# Mutating an antibody Fv against a bacterial NIPSNAP domain-containing protein

The target is a bacterial NIPSNAP domain-containing protein: MYVSRLLFHTIPGKTGEVEKELKKLRDMVMTAGGNHARVLHTHFASLGAADAVFEQEAPDLQTLEQQIHQLTNSQEFQSWSYRMSSLLTQSPKREVYIINE

The starting Fv, numbered sequentially along each chain: VH: EVQLQESGPSLVKPSQTLSLTCSVTGDSFKMGFDSWIRKFPGNKLEYMGYISFFGDTYYHPSLKSRISITRDTSKNQYYLQLNSVTTEDTATYYCARYFLEYWGQGTSVTVSS VL: DIVLTQSPATLSVTPGDSVSLSCRASQSVGNYLHWYQQKSHESPRLLIKYTSQLFSGIPSRFSGSGSGTDFTLSINSVETEDFGMYFCQQTSSYPYTFGGGTKLEIK

Modelled complex:
């Protein structure tokens, strides 16, 4: 089981708007076959941490890649990414974790 | 107006690494879906790969072992690295942004001894 | 890999004619089919995305139609500036692929 996190650094005062847009991303990810998608607000973290995080799970890396492809290819995602670029101070980053249990 | 410009060598020797830069100007957004495409002699187009808005990469399966696409959003630039080139890599190389909505001029690369 | 077959390979027409260019996919690509024009000594430019969506700044004489495996780019009343190469591209599945192109030339 894998967890993908997208890390967002927001323009000051724009974190709430980013989180609204991340809820739209959640709907797109669920349409692309994603599961357990969450929008996280950073409450307490180290210096330089993201202001908001988008999380999704996948059973394997092949499934994650297929979900990313379907999402990235959609016109809805392209429109969403244009809106997001005006709310962020830097490019979002993806991190992928393996659940060790 | 969004403009893309490829830069790099026009001649590369076999077994060497081809390195190209795409510089983007006139774009208020510094991140996008950024692609590399090449056109072979005989007008055949090949989609080489992309780097996404989130920095995810995809590479054509035939190139996956020797291609790298990277980006520097602070410079509004992205890069192609193609290792171990052969004469079959002789082509015109294009960069493109936003799902191939904007294309660079193209740069001709010859792989020859 | 999804193979896109464009026909005809060359189409000779007189300015003012209306034409249709065919692109056929080896399997369904949904609506993820896009059209590009490339004139001599120029880079490609996007004409139509997602089968039928005319890209900004492209003249309305261009249109796209089709679905699944059969797609058409139509040019109503060809102008002298329209001569050149036309390519279709699919983005339904990896690897993304282009058709072999149709050359539109003056008769």
């Amino acid at each position: 089981m894998y967890v993908s996190r997208l890390l967002f650094h927001t323009i000051p005062g724009k974190t709430g708007e980013v989180e609204k847009e991340l809820k739209k991303l959640r709907d797109m990810v669920m349409t692309a076959g994603g599961n357990h998608a969450r929008v996280l607000h950073t409450h307490f973290a180290s210096l330089g941490a993201a202001d908001a995080v988008f999380e999704q799970e996948a059973p394997d890396l092949q499934t994650l890649e297929q979900q990313i492809h379907q999402l990235t290819n959609s016109q809805e995602f392209q429109s969403w990414s244009y809106r997001m670029s005006s709310l962020l101070t830097q490019s979002p980053k993806r991190e992928v974790y393996i659940i060790n249990e | 107006e969004v403009q893309l410009q490829e830069s790099g060598p026009s001649l590369v020797k076999p077994s060497q690494t081809l390195s190209l830069t795409c510089s983007v100007t006139g774009d208020s957004f510094k991140m996008g879906f950024d692609s590399w495409i090449r056109k072979f002699p005989g007008n055949k187009l090949e989609y080489m790969g992309y780097i996404s808005f989130f920095g995810d990469t995809y590479y054509h399966p035939s190139l996956k072992s020797r291609i790298s696409i990277t980006r520097d959003t602070s410079k509004n630039q992205y890069y192609l690295q193609l290792n171990s080139v052969t004469t079959e890599d002789t082509a015109t190389y294009y960069c493109a942004r936003y799902f191939l909505e904007y294309w660079g001029q193209g740069t001709s690369v010859t792989v020859s001894s | 890999d999804i193979v896109l077959t464009q026909s005809p390979a060359t189409l000779s027409v007189t300015p003012g004619d209306s034409v249709s260019l065919s692109c056929r996919a080896s399997q369904s690509v949904g609506n993820y089919l896009h059209w590009y024009q490339q004139k001599s000594h120029e880079s490609p430019r996007l004409l139509i995305k997602y089968t039928s969506q005319l890209f900004s700044g492209i003249p309305s004489r261009f249109s796209g139609s089709g679905s699944g495996t059969d797609f058409t780019l139509s040019i109503n009343s060809v102008e002298t500036e329209d001569f050149g190469m036309y390519f279709c591209q699919q983005t339904s599945s990896y690897p993304y692929t282009f058709g072999g192109g149709t050359k539109l030339e003056i008769k």

All structures and binding outcomes here are computed rather than measured.

## Round 1

The mutations are VH G55S in CDR-H2 and VH L100M in CDR-H3. Neither original residue keeps contact with the target.

It seems that the pair, placed in the starting design, favors predicted binding, and this variant becomes the running best. VH S55 hydrogen bonds to the backbone of target P92, while VH M100 makes no lasting contact. The serine hydroxyl is the likelier contributor, although neither mutation is tested alone.

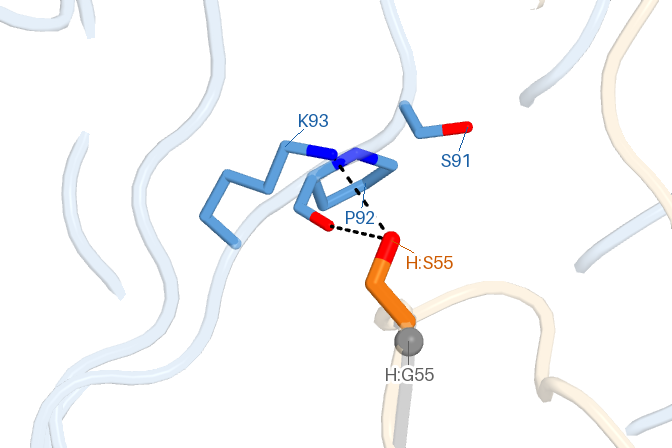
VH G55S beside target S91, P92 and K93, with the old residue gray, the new one orange and the target blue. These views use one predicted model apiece and draw its polar contacts as dashes; the text counts only contacts that most of the models share.

## Round 2

VH S55I removes the hydroxyl that bonds to target P92, and VL Y32N replaces a CDR-L1 ring resting against target N73.

The model suggests that these mutations leave affinity lower than before, so both are dropped. VH I55 lies against target S91 and K93, while VL N32 only grazes target N73. The isoleucine's contacts probably cannot repay the lost hydrogen bond and ring packing.

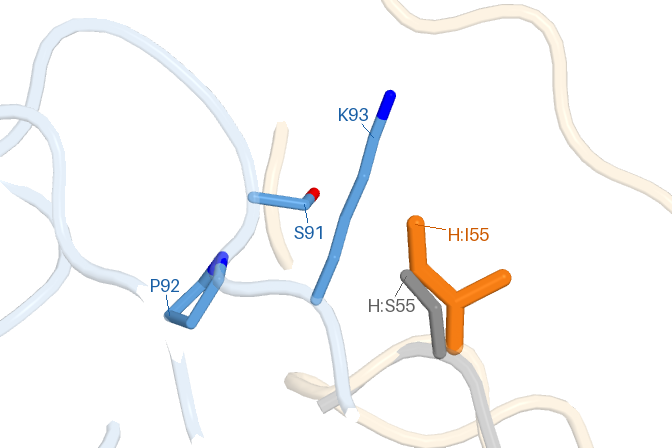
VH S55I with target S91, P92 and K93.

## Round 3

VH F54P and S55F alter neighbors in CDR-H2. The original phenylalanine sits among target L6, F8, L25, F77, W80 and P92, and the serine bonds to that proline's backbone.

Following these mutations, the complex is predicted to be far less stable, and the running best stands. No reliable structure emerges, so the new contacts are unknown. Proline may leave the hydrophobic pocket underfilled and reshape the loop.

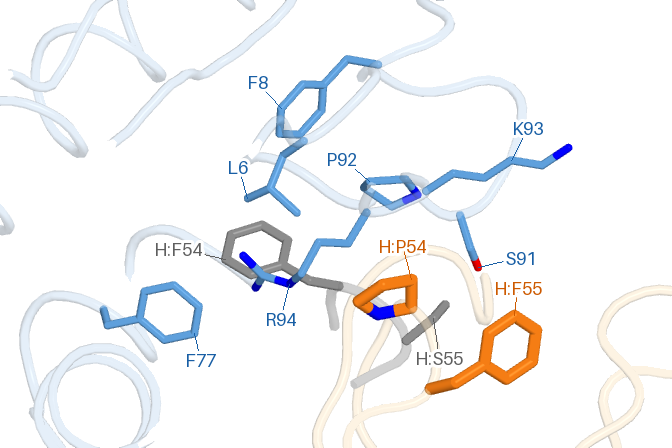
VH F54P and S55F near target L6, F8, F77 and P92.

## Round 4

VH F54W enlarges the ring in that pocket. VL Y94H replaces a CDR-L3 tyrosine that lies against target H69 and hydrogen bonds to it.

In this variant, the modelled interaction is greatly weakened, and neither mutation is kept. The Fv cannot be placed with confidence. Tryptophan may be too bulky, or histidine may be a poor partner for target H69.

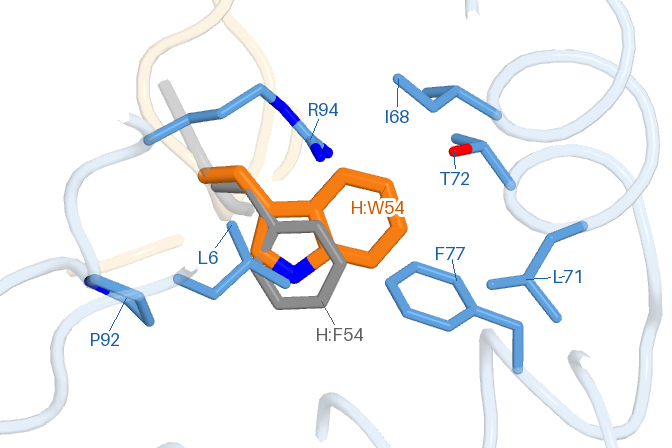
VH F54W among target L6, I68, F77 and P92.

## Round 5

VL Y50A, Y94H and Y96L replace three tyrosines. VL Y50, in CDR-L2, bonds to the backbone of target N73 and leans on target Q75. VL Y94 and Y96 both touch target H69, and hydrogen bond to target H69 and N73, respectively.

It seems that this trio, placed in the running best, is highly unfavorable to predicted binding, and it is discarded. There is no dependable structure to inspect, but changing so many rings plausibly loosens VL from the target's helical surface.

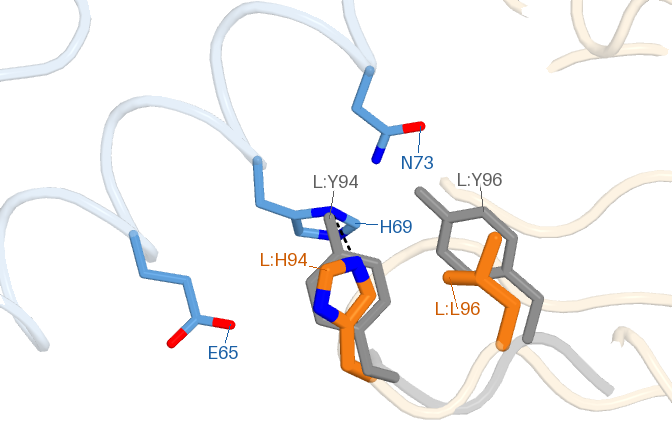
VL Y94H and Y96L with target E65, H69 and N73.

## Round 6

VH F53S replaces a CDR-H2 ring touching target W80, S81, M84 and P92. VH D56I replaces the aspartate that forms a salt bridge with target R94.

The model suggests that affinity ends up far lower, so the running best is unchanged. The binding geometry is uncertain. Lost aromatic packing, lost charge pairing or both could be responsible.

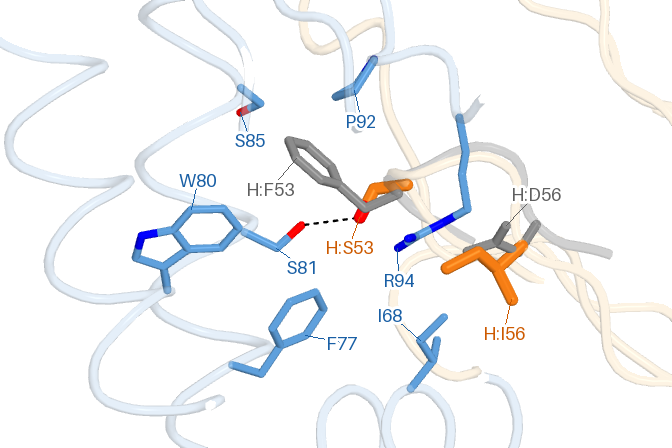
VH F53S and D56I near target W80, S81, P92 and R94.

## Round 7

VL Y50G removes the side chain that engages target N73 and Q75. VL T91Q changes a CDR-L3 residue whose backbone bonds to target N73.

Following these mutations, the computed complex is less stable, and both are set aside. VL Q91 keeps the backbone bond, but VL G50 loses touch with the target. VH F99 now meets target T72, and VL Y96 switches its hydrogen bond from target N73 to H69. These adjustments apparently cannot make up for the missing tyrosine.

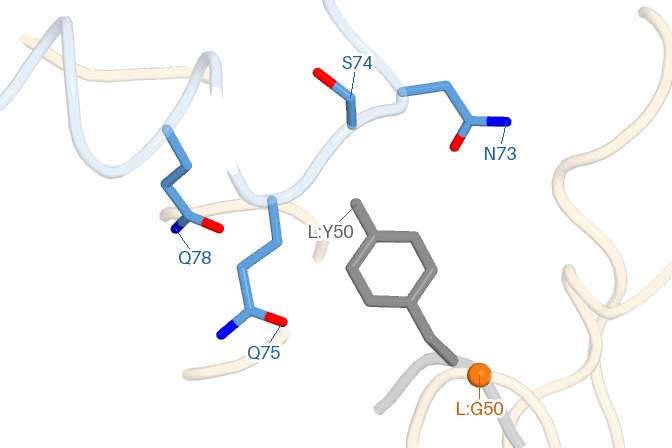
VL Y50G beside target N73, S74, Q75 and Q78.

## Round 8

The mutations are VH S55D, VL Y50M and VL S92L. Beforehand, VH S55 bonds to target P92, VL Y50 engages target N73 and Q75, and the backbone of VL S92 bonds to target H69.

In this variant, the predicted interaction is weakened, so nothing carries forward. VH D55 forms a salt bridge with target K93, but VL M50 has no lasting contact and VL L92 only brushes target H69. VL K49 replaces VL Q53 in bonding to target Q75. The lost hydrogen bonds probably outweigh the new charge pair.

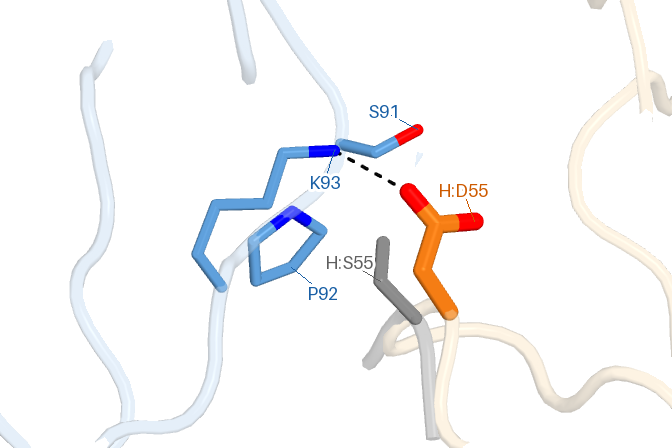
VH S55D with target S91, P92 and K93.

## Round 9

VH F29Y adds a hydroxyl to a CDR-H1 ring lying against target Y82, S85 and S86. VL Y50V replaces the tyrosine at target N73 and Q75.

It seems that the pair is strongly unfavorable to modelled binding, and the running best holds. No trustworthy pose is available. Valine cannot reproduce the tyrosine's hydrogen bond, which fits the earlier VL Y50 results, though VH F29Y may also contribute.

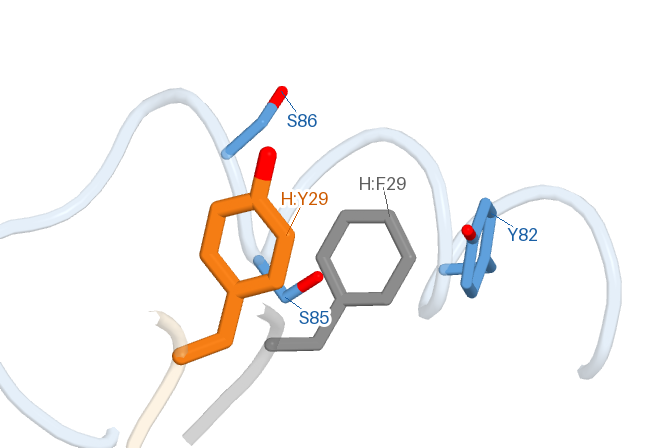
VH F29Y beside target Y82, S85 and S86.

## Round 10

VH F53V shrinks the side chain touching target W80, S81, M84 and P92. VH D56Q puts a neutral amide in place of the charge paired with target R94.

The model suggests that these mutations leave affinity much lower, and neither is retained. The new contacts cannot be assigned. Since the same positions change together as in round 6, their effects remain entangled.

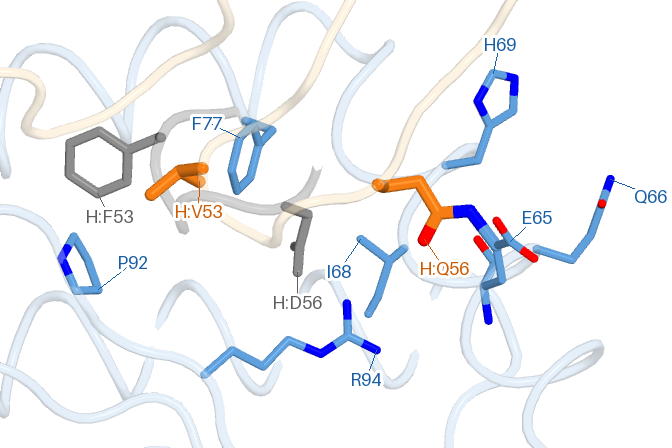
VH F53V and D56Q near target I68, F77, P92 and R94.

## Round 11

VH K30I replaces a CDR-H1 lysine with no persistent target contact. VH F53P replaces the ring against target W80, S81, M84 and P92.

Following these mutations, the complex is predicted to be more stable, and it becomes the running best. VH I30 nestles against target L88, Q90 and S91, bonding to the last through its backbone. VH P53 makes only glancing contacts, while VH M31 shifts from target Q90 and S91 to target S81, M84 and P92.

The methionine appears to cover surface that the phenylalanine vacates. That ring is dispensable in this setting, which points suspicion toward the loss of VH D56 in rounds 6 and 10.

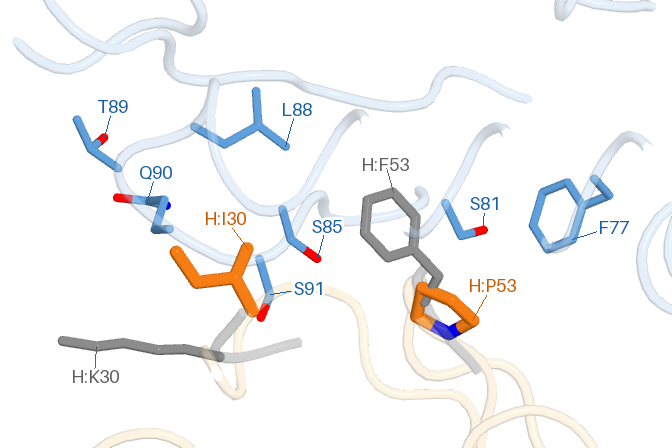
VH F53P and K30I with target F77, S81, L88, Q90 and S91.

## Round 12

VH G32R and F33L, in CDR-H1, accompany VL Y94R. VH G32 has no regular contact, VH F33 skims target T72, and VL Y94 rests on target H69.

In this variant, the computed interaction is strengthened, and all three mutations enter the running best. VL R94 lies against target H69, hydrogen bonds to it and forms a salt bridge with target E65. VH R32 meets target Y82, while VH L33 remains marginal. VH I30 gains target S85, and VH M31 gains target L88 and takes over the backbone bond to target S91.

Arginine offers a long stem for packing and a charged tip, which may explain why it suits VL 94, where both histidine variants fare badly. Still, the gain belongs to the trio.

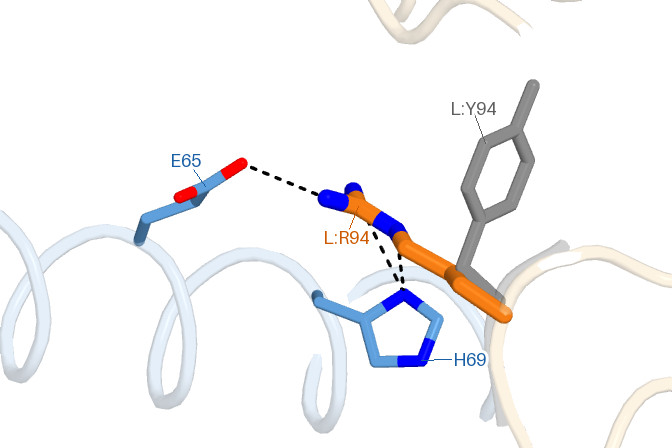
VL Y94R beside target E65 and H69.

## Round 13

VH R32N, VH E101D and VL T91S each make a side chain smaller. VH R32 rests on target Y82, VH E101 in CDR-H3 grazes target Q78 and Y82, and the backbone of VL T91 bonds to target N73.

It seems that these mutations, placed in the running best, are unfavorable to predicted binding, so they are dropped. VH N32 loses contact, VH D101 brushes target Y82, and VL S91 keeps its bond. VH F29 picks up target Y82 and S85, while VH M31 releases target L88 and returns the target S91 bond to VH I30. Losing the arginine may leave CDR-H1 less well seated.

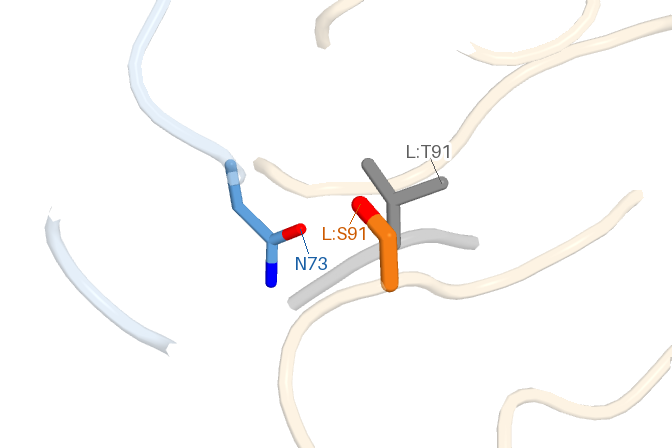
VL T91S beside target N73.

## Round 14

VH Y98G removes a CDR-H3 ring that lies against target Q78. VL S92N changes a serine in light contact with target N73.

The model suggests that affinity stays about where it was, and the running best is not replaced. VH G98 has no sustained contact, VL N92 skims target H69 and N73, and VL Y96 gains a hydrogen bond to target H69. Either the ring contributes little or the other changes compensate.

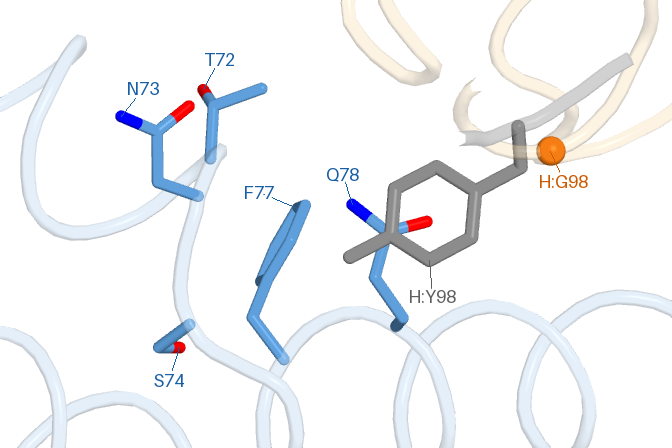
VH Y98G near target T72, N73, F77 and Q78.

## Round 15

VH S28Y enlarges a CDR-H1 residue that just reaches target S85. VH D56G removes the side chain paired with target R94.

Following these mutations, the complex is expected to be far less stable, and both are rejected. No pose is secure enough to interpret. The missing salt bridge is a likely cause, as in rounds 6 and 10, although the added tyrosine could also interfere.

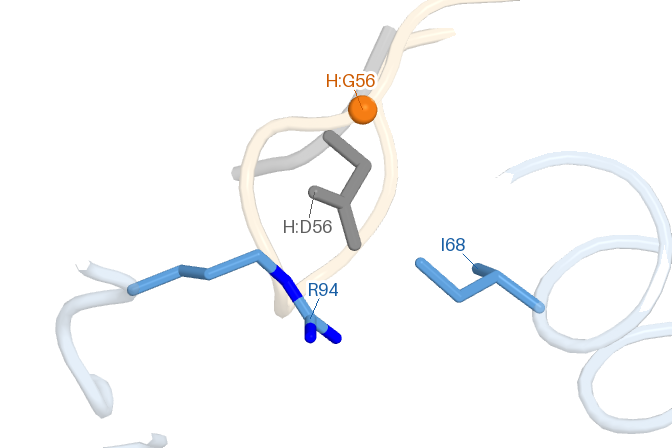
VH D56G with target I68 and R94.

## The resulting design

The overall best comes from round 12 and is predicted to bind far better than the start. It carries VH K30I, G32R, F33L, F53P, G55S and L100M, plus VL Y94R, and its interface is modelled with confidence.

Its sequence is: VH: EVQLQESGPSLVKPSQTLSLTCSVTGDSFIMRLDSWIRKFPGNKLEYMGYISPFSDTYYHPSLKSRISITRDTSKNQYYLQLNSVTTEDTATYYCARYFMEYWGQGTSVTVSS VL: DIVLTQSPATLSVTPGDSVSLSCRASQSVGNYLHWYQQKSHESPRLLIKYTSQLFSGIPSRFSGSGSGTDFTLSINSVETEDFGMYFCQQTSSRPYTFGGGTKLEIK

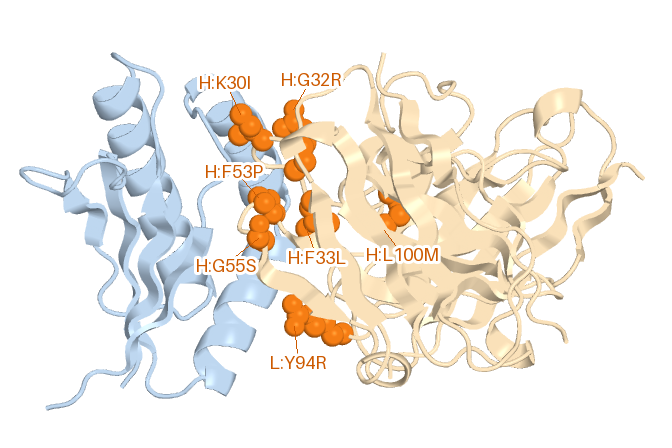
The whole complex, with the target pale blue, the Fv pale orange and the mutated side chains as orange spheres.

## What this target wants from a binder

Because mutations always arrive in groups, preferences at single positions are inferences. In VH, the predictions favor a hydrophobic core: phenylalanine at VH 54 against target L6, F77, W80 and P92, with aliphatic VH I30 and flexible VH M31 covering the adjoining helix and loop. Around it they favor a small hydroxyl at VH 55, although its hydrogen bond is not evident in the final interface, aspartate at VH 56 for target R94, and arginine at VH 32 against target Y82.

In VL, they favor side chains that both pack and hydrogen bond: tyrosine at VL 50 for target N73 and Q75, arginine at VL 94 for target E65 and H69, and tyrosine at VL 96 for target H69 and N73.

The rings at VH 53 and VH 98 appear expendable in suitable combinations. The predictions argue against replacing VH F54, S55 or D56, or VL Y50 or T91, since every variant that does so fares worse, even when it gains contacts elsewhere.